# Editing a minibinder against a Leviviricetes coat protein

The starting design was an 80-residue minibinder that lay along a strand of its target, a coat protein from Leviviricetes.

Target: MALSDPQSITVNGVASSLPRTGSGPAEGSFTSSDGSLQLTARHQYGRRTRRTIRLTQKKIVPDPLVPATNMPASVSAYLVIDHPPTGFSVAELKYVSDALVAYLAAASGGKVSQLLGGES

Starting design: DDSSSSAYDRNDAYVYLFLRAKDSGSFGALRLRLDASGKVTARPLTLSPKWREWLLKNLDNLDSPPEEEFDEFLDDLDAD

In silico complex, binder last:
Amino acid sequence: MALSDPQSITVNGVASSLPRTGSGPAEGSFTSSDGSLQLTARHQYGRRTRRTIRLTQKKIVPDPLVPATNMPASVSAYLVIDHPPTGFSVAELKYVSDALVAYLAAASGGKVSQLLGGES
Amino acid sequence: DDSSSSAYDRNDAYVYLFLRAKDSGSFGALRLRLDASGKVTARPLTLSPKWREWLLKNLDNLDSPPEEEFDEFLDDLDAD
Repeated sequence: MALSDPQSITVNGVASSLPRTGSGPAEGSFTSSDGSLQLTARHQYGRRTRRTIRLTQKKIVPDPLVPATNMPASVSAYLVIDHPPTGFSVAELKYVSDALVAYLAAASGGKVSQLLGGES
Repeated sequence: DDSSSSAYDRNDAYVYLFLRAKDSGSFGALRLRLDASGKVTARPLTLSPKWREWLLKNLDNLDSPPEEEFDEFLDDLDAD
């Protein structure tokens, strides 16, 4: 089963269209026209099933060490759903994914801020 | 049986979030576990230097890393 083409991602209120740029038997890749956003989805079947969604944003920022020079910067987020081949329904796996989303969104995203501050 | 240091159980389901900023080297990891009774727990992860270095090397690779290396990472992480 394939994700729709294009995908739509909103970052800080700005929606981007991500046309498909790669595909394989259990994977797909989608990239914005300017190359600044990439979404990848992958499924791996074996001893356990692993499902990965990666979102990467790239931008050019001023280099703090070299005046008047820019440097590339990127941020990536990976969501990996890892489960045995049997024993959990789709609904049960969705419960965990929903719980993660709610945990991250709580308190205006405080957990995300803590993680980015190096707290563990 | 040590309930205070609950270990990886291959019969449980897990959801991981990994966040990375390449320019600063910042990294965050979070794991949610669903056990057979339907209980969900959440825990931040601290990665060994080996796996942190592997992640930093491989998460920016626009060519996907070999599936086996990513599987090994997740297996070792779950084993800790």

The structures and outcomes described here are computed predictions, unverified by measurement.

The binder's first strand extended the target's sheet, with Y14, Y16, F18 and R20 making backbone hydrogen bonds to target D82, V80, Y78 and S76. Binder V15, L17, L30, L32 and L34 covered a hydrophobic helical surface including target V96, L100 and L104. Binder loops reached target R48, R54 and Y78.

## Candidate 1

Scoring K22→I, D60→E, E67→L and L74→W suggested poorer binding than the starting design, which was retained. I22 preserved the backbone bond to target S74, while L67 and W74 turned glancing contacts with target Q44 and R50 into packing. These gains did not explain the decline.

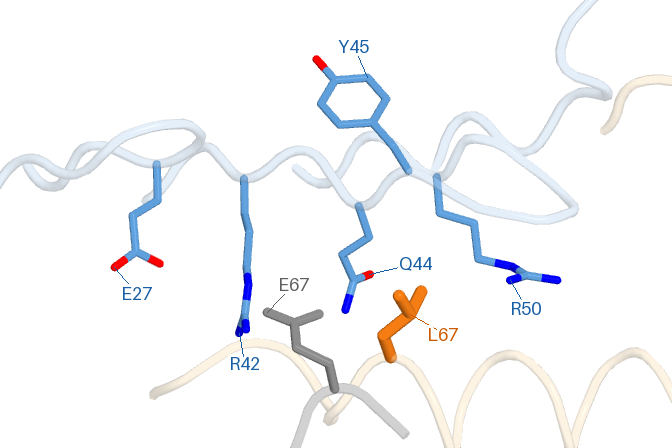
E67→L near target R42, Q44 and R50, with the old side chain gray, the new one orange and target residues blue. Only one of the repeated predictions is pictured each time, with dashes for its possible hydrogen bonds; some don't hold up in repeat predictions, and the text doesn't count them.

## Candidate 2

In silico, L45→Y, L62→Q and D78→H lowered affinity, and the edits were dropped. Q62 gained a backbone hydrogen bond to target R54, but Y45 only grazed target S120 and position 78 stayed off the interface. The contacts offered no clear cause.

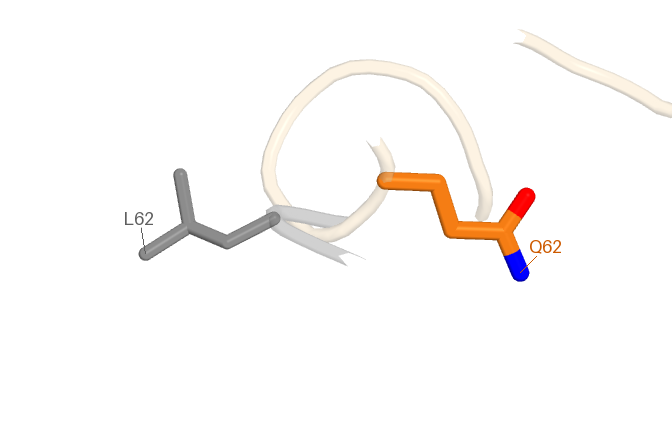
L62→Q, with the old binder laid onto the new pose.

## Candidate 3

With A13→P and R20→G, the binder was predicted to bind more readily, and both edits were kept. In the first strand, alanine had touched target H83 and F88; the proline ring also reached target P84 and L93, perhaps filling that nonpolar corner better. Glycine maintained the backbone pairing with target S76, which needed no side chain.

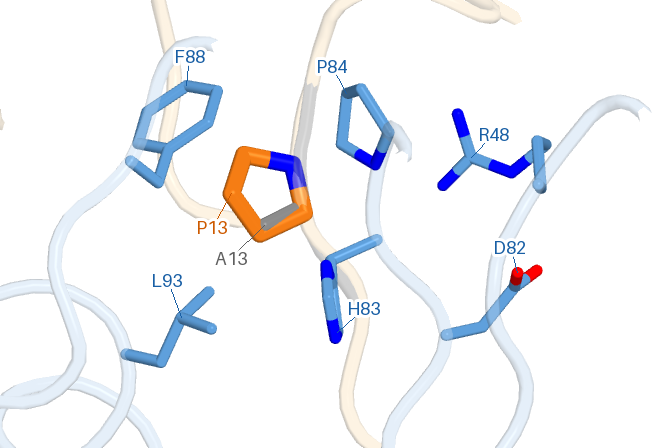
A13→P among target H83, P84, F88 and L93.

## Candidate 4

After D23→S, P44→M, L59→F and S64→R, the binder showed a computed gain in affinity over the best design so far, and replaced it. In the third strand, P44 had rested on target S120; the longer, flexible methionine lay against target K111, Q114 and L115. Loop residue F59 kept leucine's packing with target S76 and Y78. R64 formed a salt bridge with target E27 but approached the positive target R42, while S23 loosened contact with target A73. No edit could be credited alone.

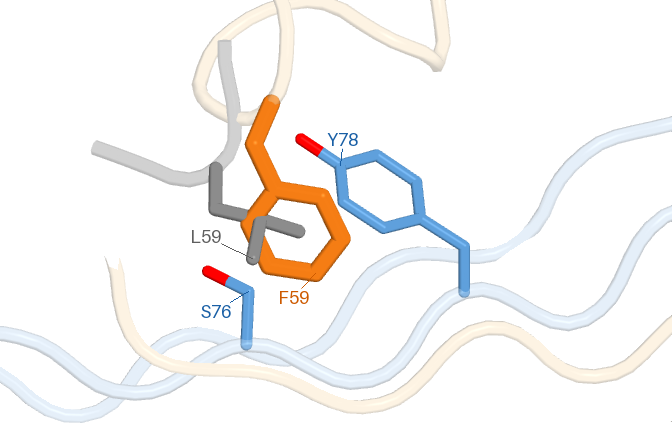
L59→F beside target S76 and Y78.

## Candidate 5

If tested, L34→F with E67→P was expected to fall far behind the best design so far. F34 met the same target residues as leucine, F88 and V96. P67 lost glutamate's hydrogen bond and packing with target Q44 and, lacking an amide hydrogen, may have disturbed the binder's second helix. Neither edit was kept.

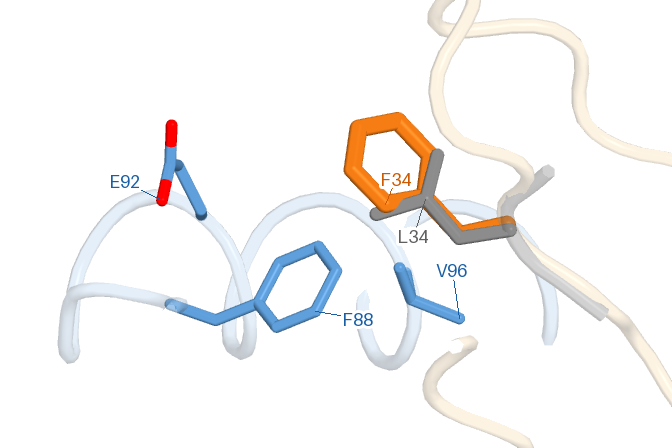
L34→F near target F88, E92 and V96.

## Candidate 6

Scoring P13→A, L17→F, L19→I and P65→V suggested better binding, and all were carried forward. Where L17 had contacted target L104, the larger phenylalanine also reached target A77, V112 and L115, plausibly filling hydrophobic space between sheet and helices. I19 kept target A77 and L116 but released target L115, and V65 made no lasting contact. A13 gave up target L93, so the proline was apparently dispensable in this setting.

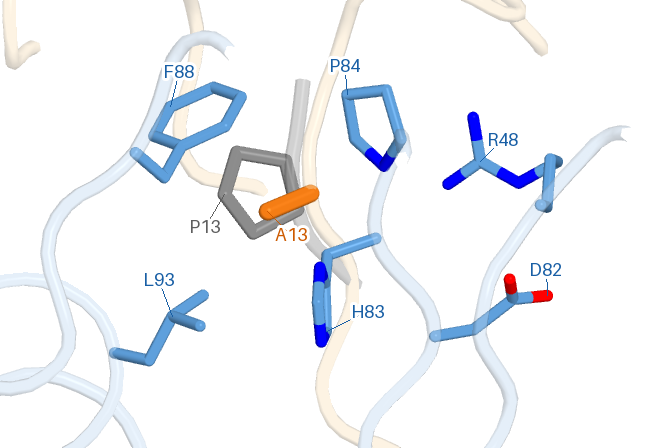
P13→A among target H83, P84, F88 and L93.

## Candidate 7

In silico, Y8→W, G28→W, D60→V and D63→W reduced affinity and were discarded. W28 and W63 added packing, but the binder lost Y8's hydrogen bond to target R48, D60's bonds to target S74 and S76, and D63's salt bridge with target R54. Nonpolar bulk was probably a poor substitute on this polar surface.

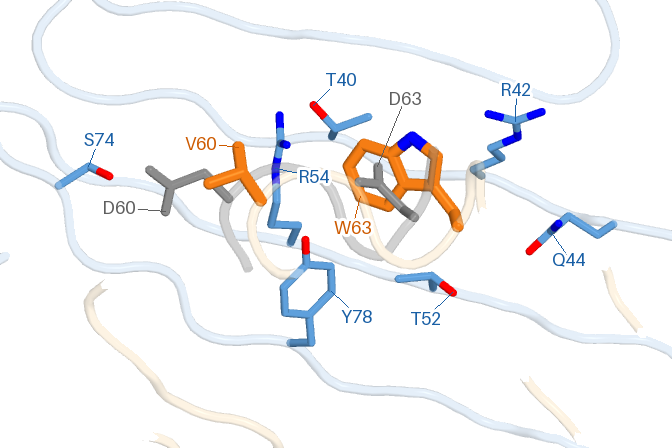
D63→W and D60→V near target R42, R54, S74 and Y78.

## Candidate 8

Carrying Y16→S, L32→F, T46→I and L62→F, the binder was predicted to bind far less readily, and the set was rejected. S16 kept its backbone pairing with target V80 but lost the ring that had covered it, and I46 lost threonine's hydrogen bond to target S120. The pose shifted, moving binder position 62 from target Y78 to target Y103 and taking position 32 off target A99. This rearrangement obscured individual effects.

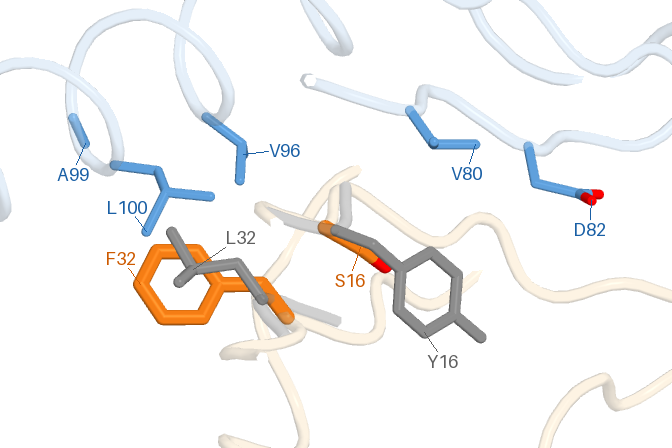
Y16→S and L32→F with target V80, V96, A99 and L100.

## Candidate 9

After Y16→M, S26→I, L62→I and D63→E, modelled affinity fell steeply, so the best design so far stood. Methionine still covered target V80, but the binder moved. I26 lost serine's hydrogen bond to the backbone of target L116, and loop positions 62 and 63 let go of target R42, T52, R54 and Y78. Losing that loop anchor probably contributed.

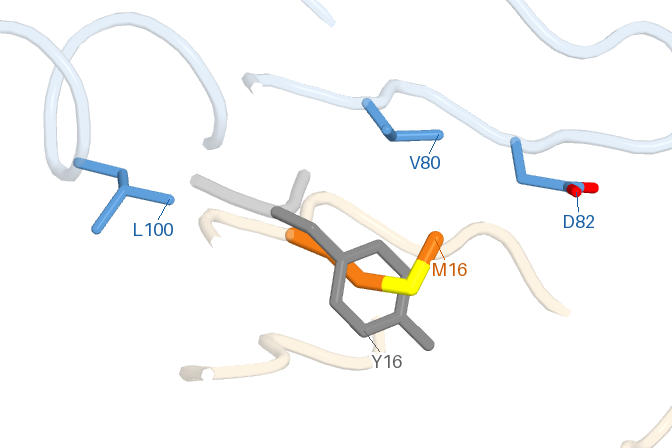
Y16→M near target V80, D82 and L100.

## Candidate 10

A test of Y8→S, A21→L, L30→P and D63→E was expected to place them far behind the best design so far, and none was adopted. L30 had nestled against target L100, Y103 and L104; proline reached only target L115 and may have distorted the second strand. S8 lost the hydrogen bond to target R48. L21 still met target V75 and E63 still paired with target R54, making them less obvious causes.

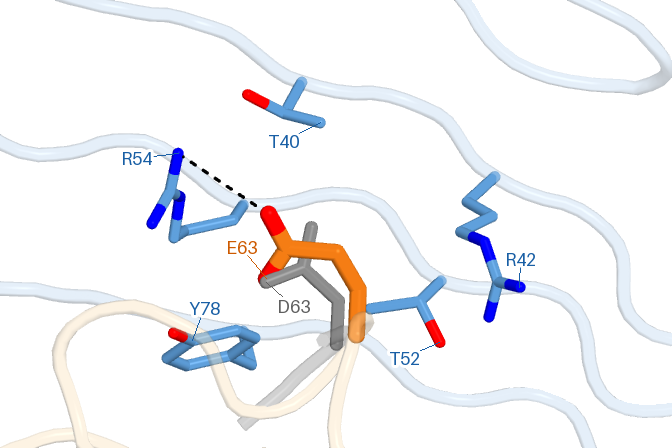
D63→E among target T40, R42, T52 and R54.

## Candidate 11

Scoring F59→A and R64→E suggested essentially unchanged binding, and the pair was not retained. Alanine surrendered packing against target S76 and Y78. Glutamate gave up arginine's salt bridge with target E27, but removed a positive charge near target R42 and R54 and paired with the latter. A loss and a gain may have cancelled.

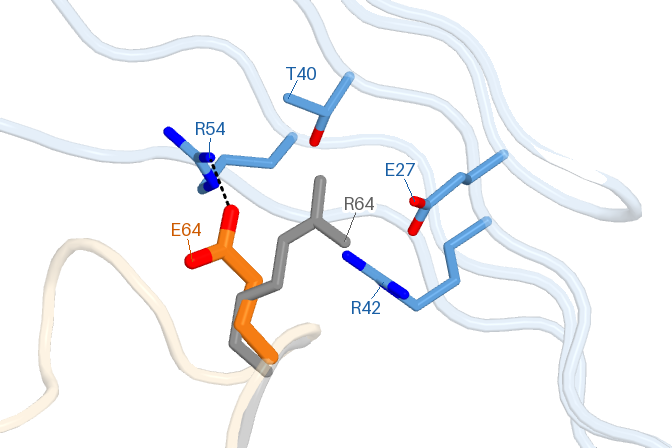
R64→E near target E27, R42 and R54.

## Candidate 12

In silico, Y14→E, F18→W, M44→L and L62→W lowered affinity sharply and were dropped. E14 put a negative charge beside target D82, a likely source of repulsion. W18 no longer touched target V80, although W62 now did, and L44 lost methionine's contact with target K111. The backbone pairing at binder positions 14 and 18 survived, suggesting that pairing alone was insufficient.

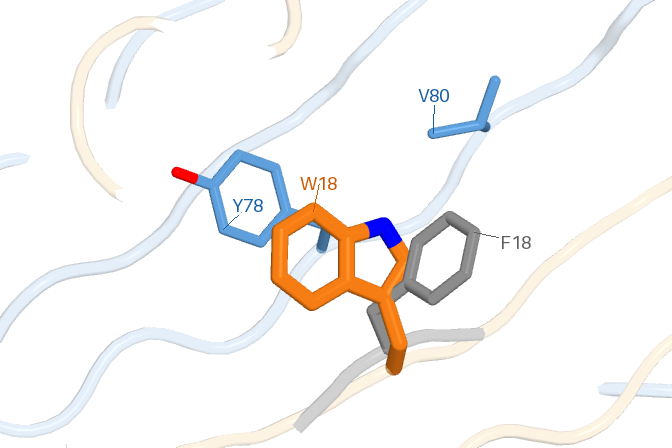
F18→W beside target Y78 and V80.

## Candidate 13

Given L32→F, R64→E and D80→Q, the binder was predicted to bind more readily and became the best design so far. F32 kept leucine's contacts with target V96, A99 and L100 and added the aromatic target Y103. E64 again exchanged an unfavorable charge arrangement for a salt bridge with target R54, while terminal Q80 made no lasting contact. Either interface change could have helped.

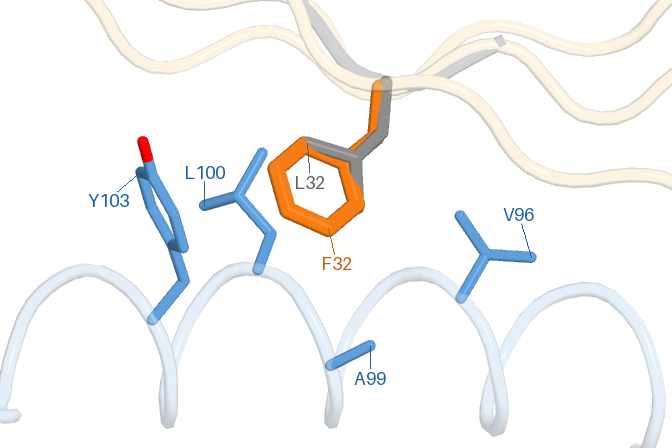
L32→F against target V96, A99, L100 and Y103.

## Candidate 14

After Y14→N, V15→K and F17→V, the binder showed a large predicted loss of affinity, and the edits were rejected. No reliable pose emerged, leaving only the old contacts as evidence. V15 had sat among target L79, I81, V96 and L100, where burying a charged lysine would probably be costly. Valine at 17 would be unlikely to span target A77, L104 and L115 as phenylalanine had.

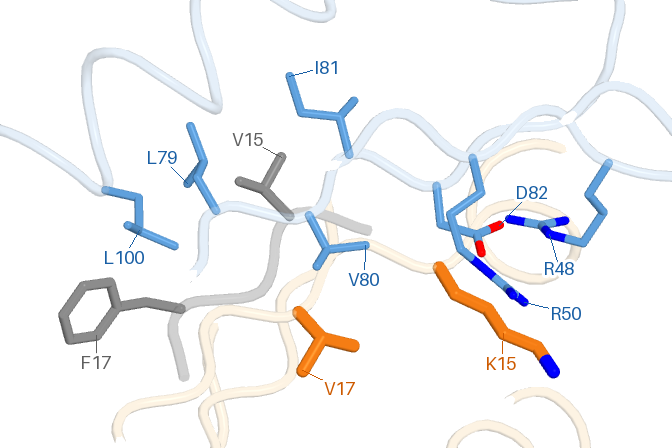
V15→K and F17→V laid onto the earlier pose, near target L79, I81 and L100.

## Candidate 15

If tested, F18→V with E64→L was expected to trail the best design so far, so neither was kept. Valine preserved the backbone pairing but lost the ring's packing on target Y78 and V80. Leucine leaned on target R42 but could not form the salt bridge with target R54. Either loss might have mattered.

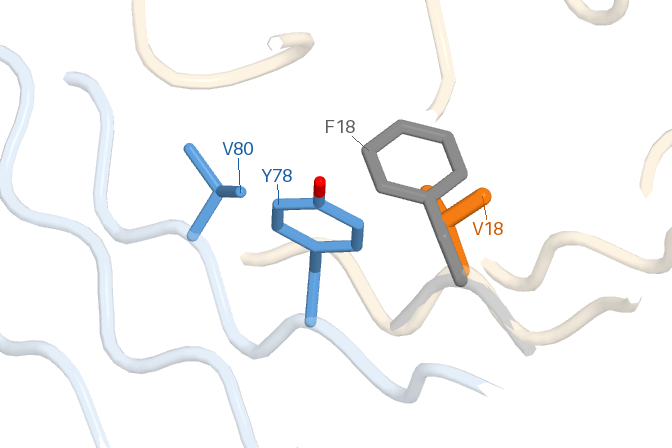
F18→V beside target Y78 and V80.

## Candidate 16

Scoring I19→R, A21→W, M44→L and E64→D suggested much poorer binding, and the set was discarded. I19 had fitted against target A77 and L116, a nonpolar site that the charged arginine only brushed and probably did not suit. L44 retained just a light touch on target L115. W21 gained packing on target V75, and the shorter D64 switched its salt bridge from target R54 to target R42.

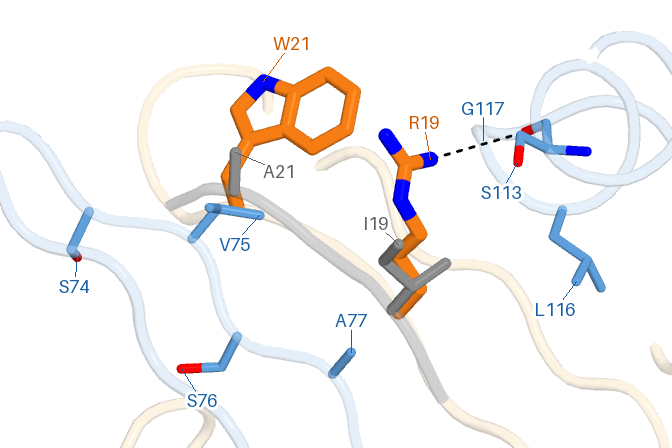
I19→R and A21→W near target V75, A77 and L116.

## Candidate 17

In silico, F32→L and E53→A left affinity about the same, and the best design so far was retained. Leucine lost target Y103 but kept target V96, A99 and L100, while position 53, in the binder's first helix, stayed off the interface. The ring at 32 thus seemed optional, indirectly pointing to E64 as a contributor in candidate 13.

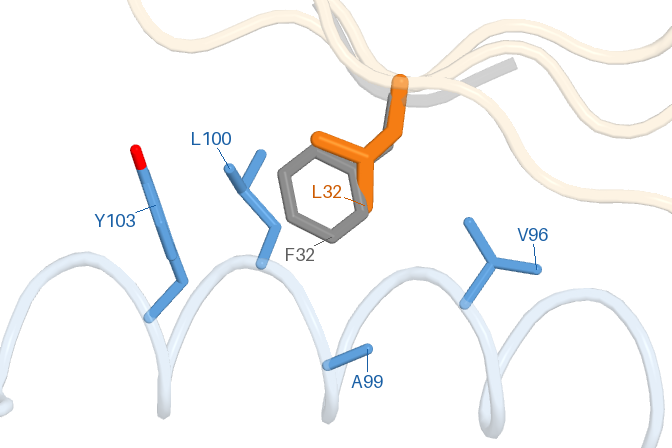
F32→L against target V96, A99, L100 and Y103.

## Candidate 18

With Y16→R and D63→T, the binder was predicted to bind far less readily, and both edits were dropped. The complex could not be modelled with confidence. Y16 had covered the nonpolar target V80, and D63 had paired with target R54; adding charge at the first site and removing it at the second may have weakened both.

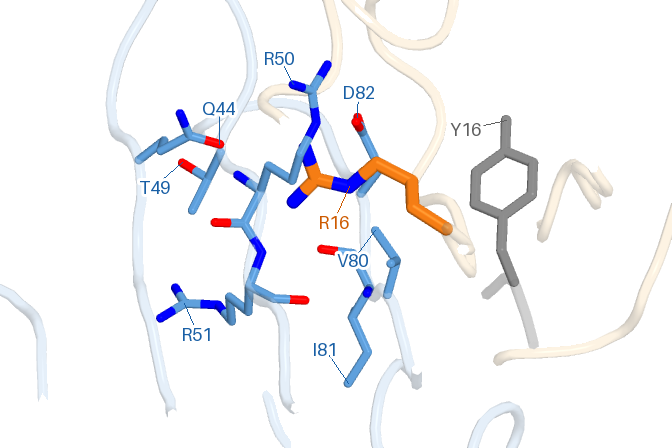
Y16→R laid onto the earlier pose, near target R50, V80 and D82.

## The final design

Candidate 13 was the best overall, with a confidently modelled interface and far better predicted binding than the start.

Final design: DDSSSSAYDRNDAYVYFFIGAKSSGSFGALRFRLDASGKVTARMLTLSPKWREWLLKNFDNLDEVPEEEFDEFLDDLDAQ

It carried L17→F, L19→I, R20→G, D23→S, L32→F, P44→M, L59→F, S64→E, P65→V and D80→Q.

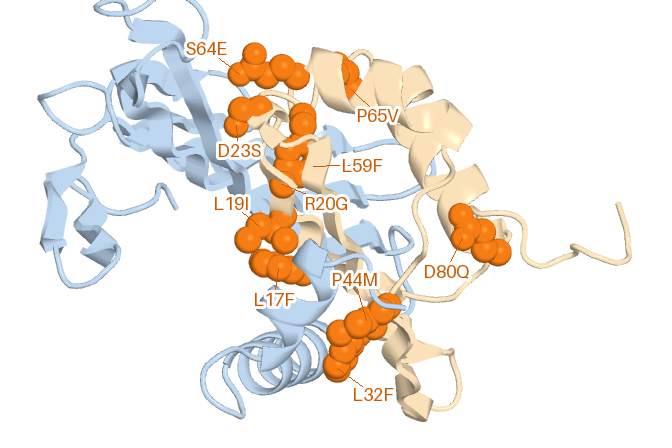
The final complex, with the target pale blue, the binder pale orange and side chains that differ from the start as orange spheres.

## What this target wants from a binder

Because edits came in groups, preferences at individual positions remained inferences. The predictions favored a binder strand paired with target S76 through D82. On one face, V15, F17 and I19 filled hydrophobic space between the target's sheet and helices; on the other, aromatic Y16 and F18 covered target V80 and Y78. Binder L30, leucine or phenylalanine at 32, L34 and the long M44 extended the packing across the target's helices.

On the polar face of the target's sheet, the predictions favored an acidic binder loop, with D60 hydrogen-bonding to target S74 and S76, and D63 and E64 pairing with target R54. They disfavored designs with charge at binder positions 15, 16 or 19, an acid beside target D82, small side chains at binder positions 16 to 18, proline at 30 or 67, or nonpolar replacements for the loop's acids.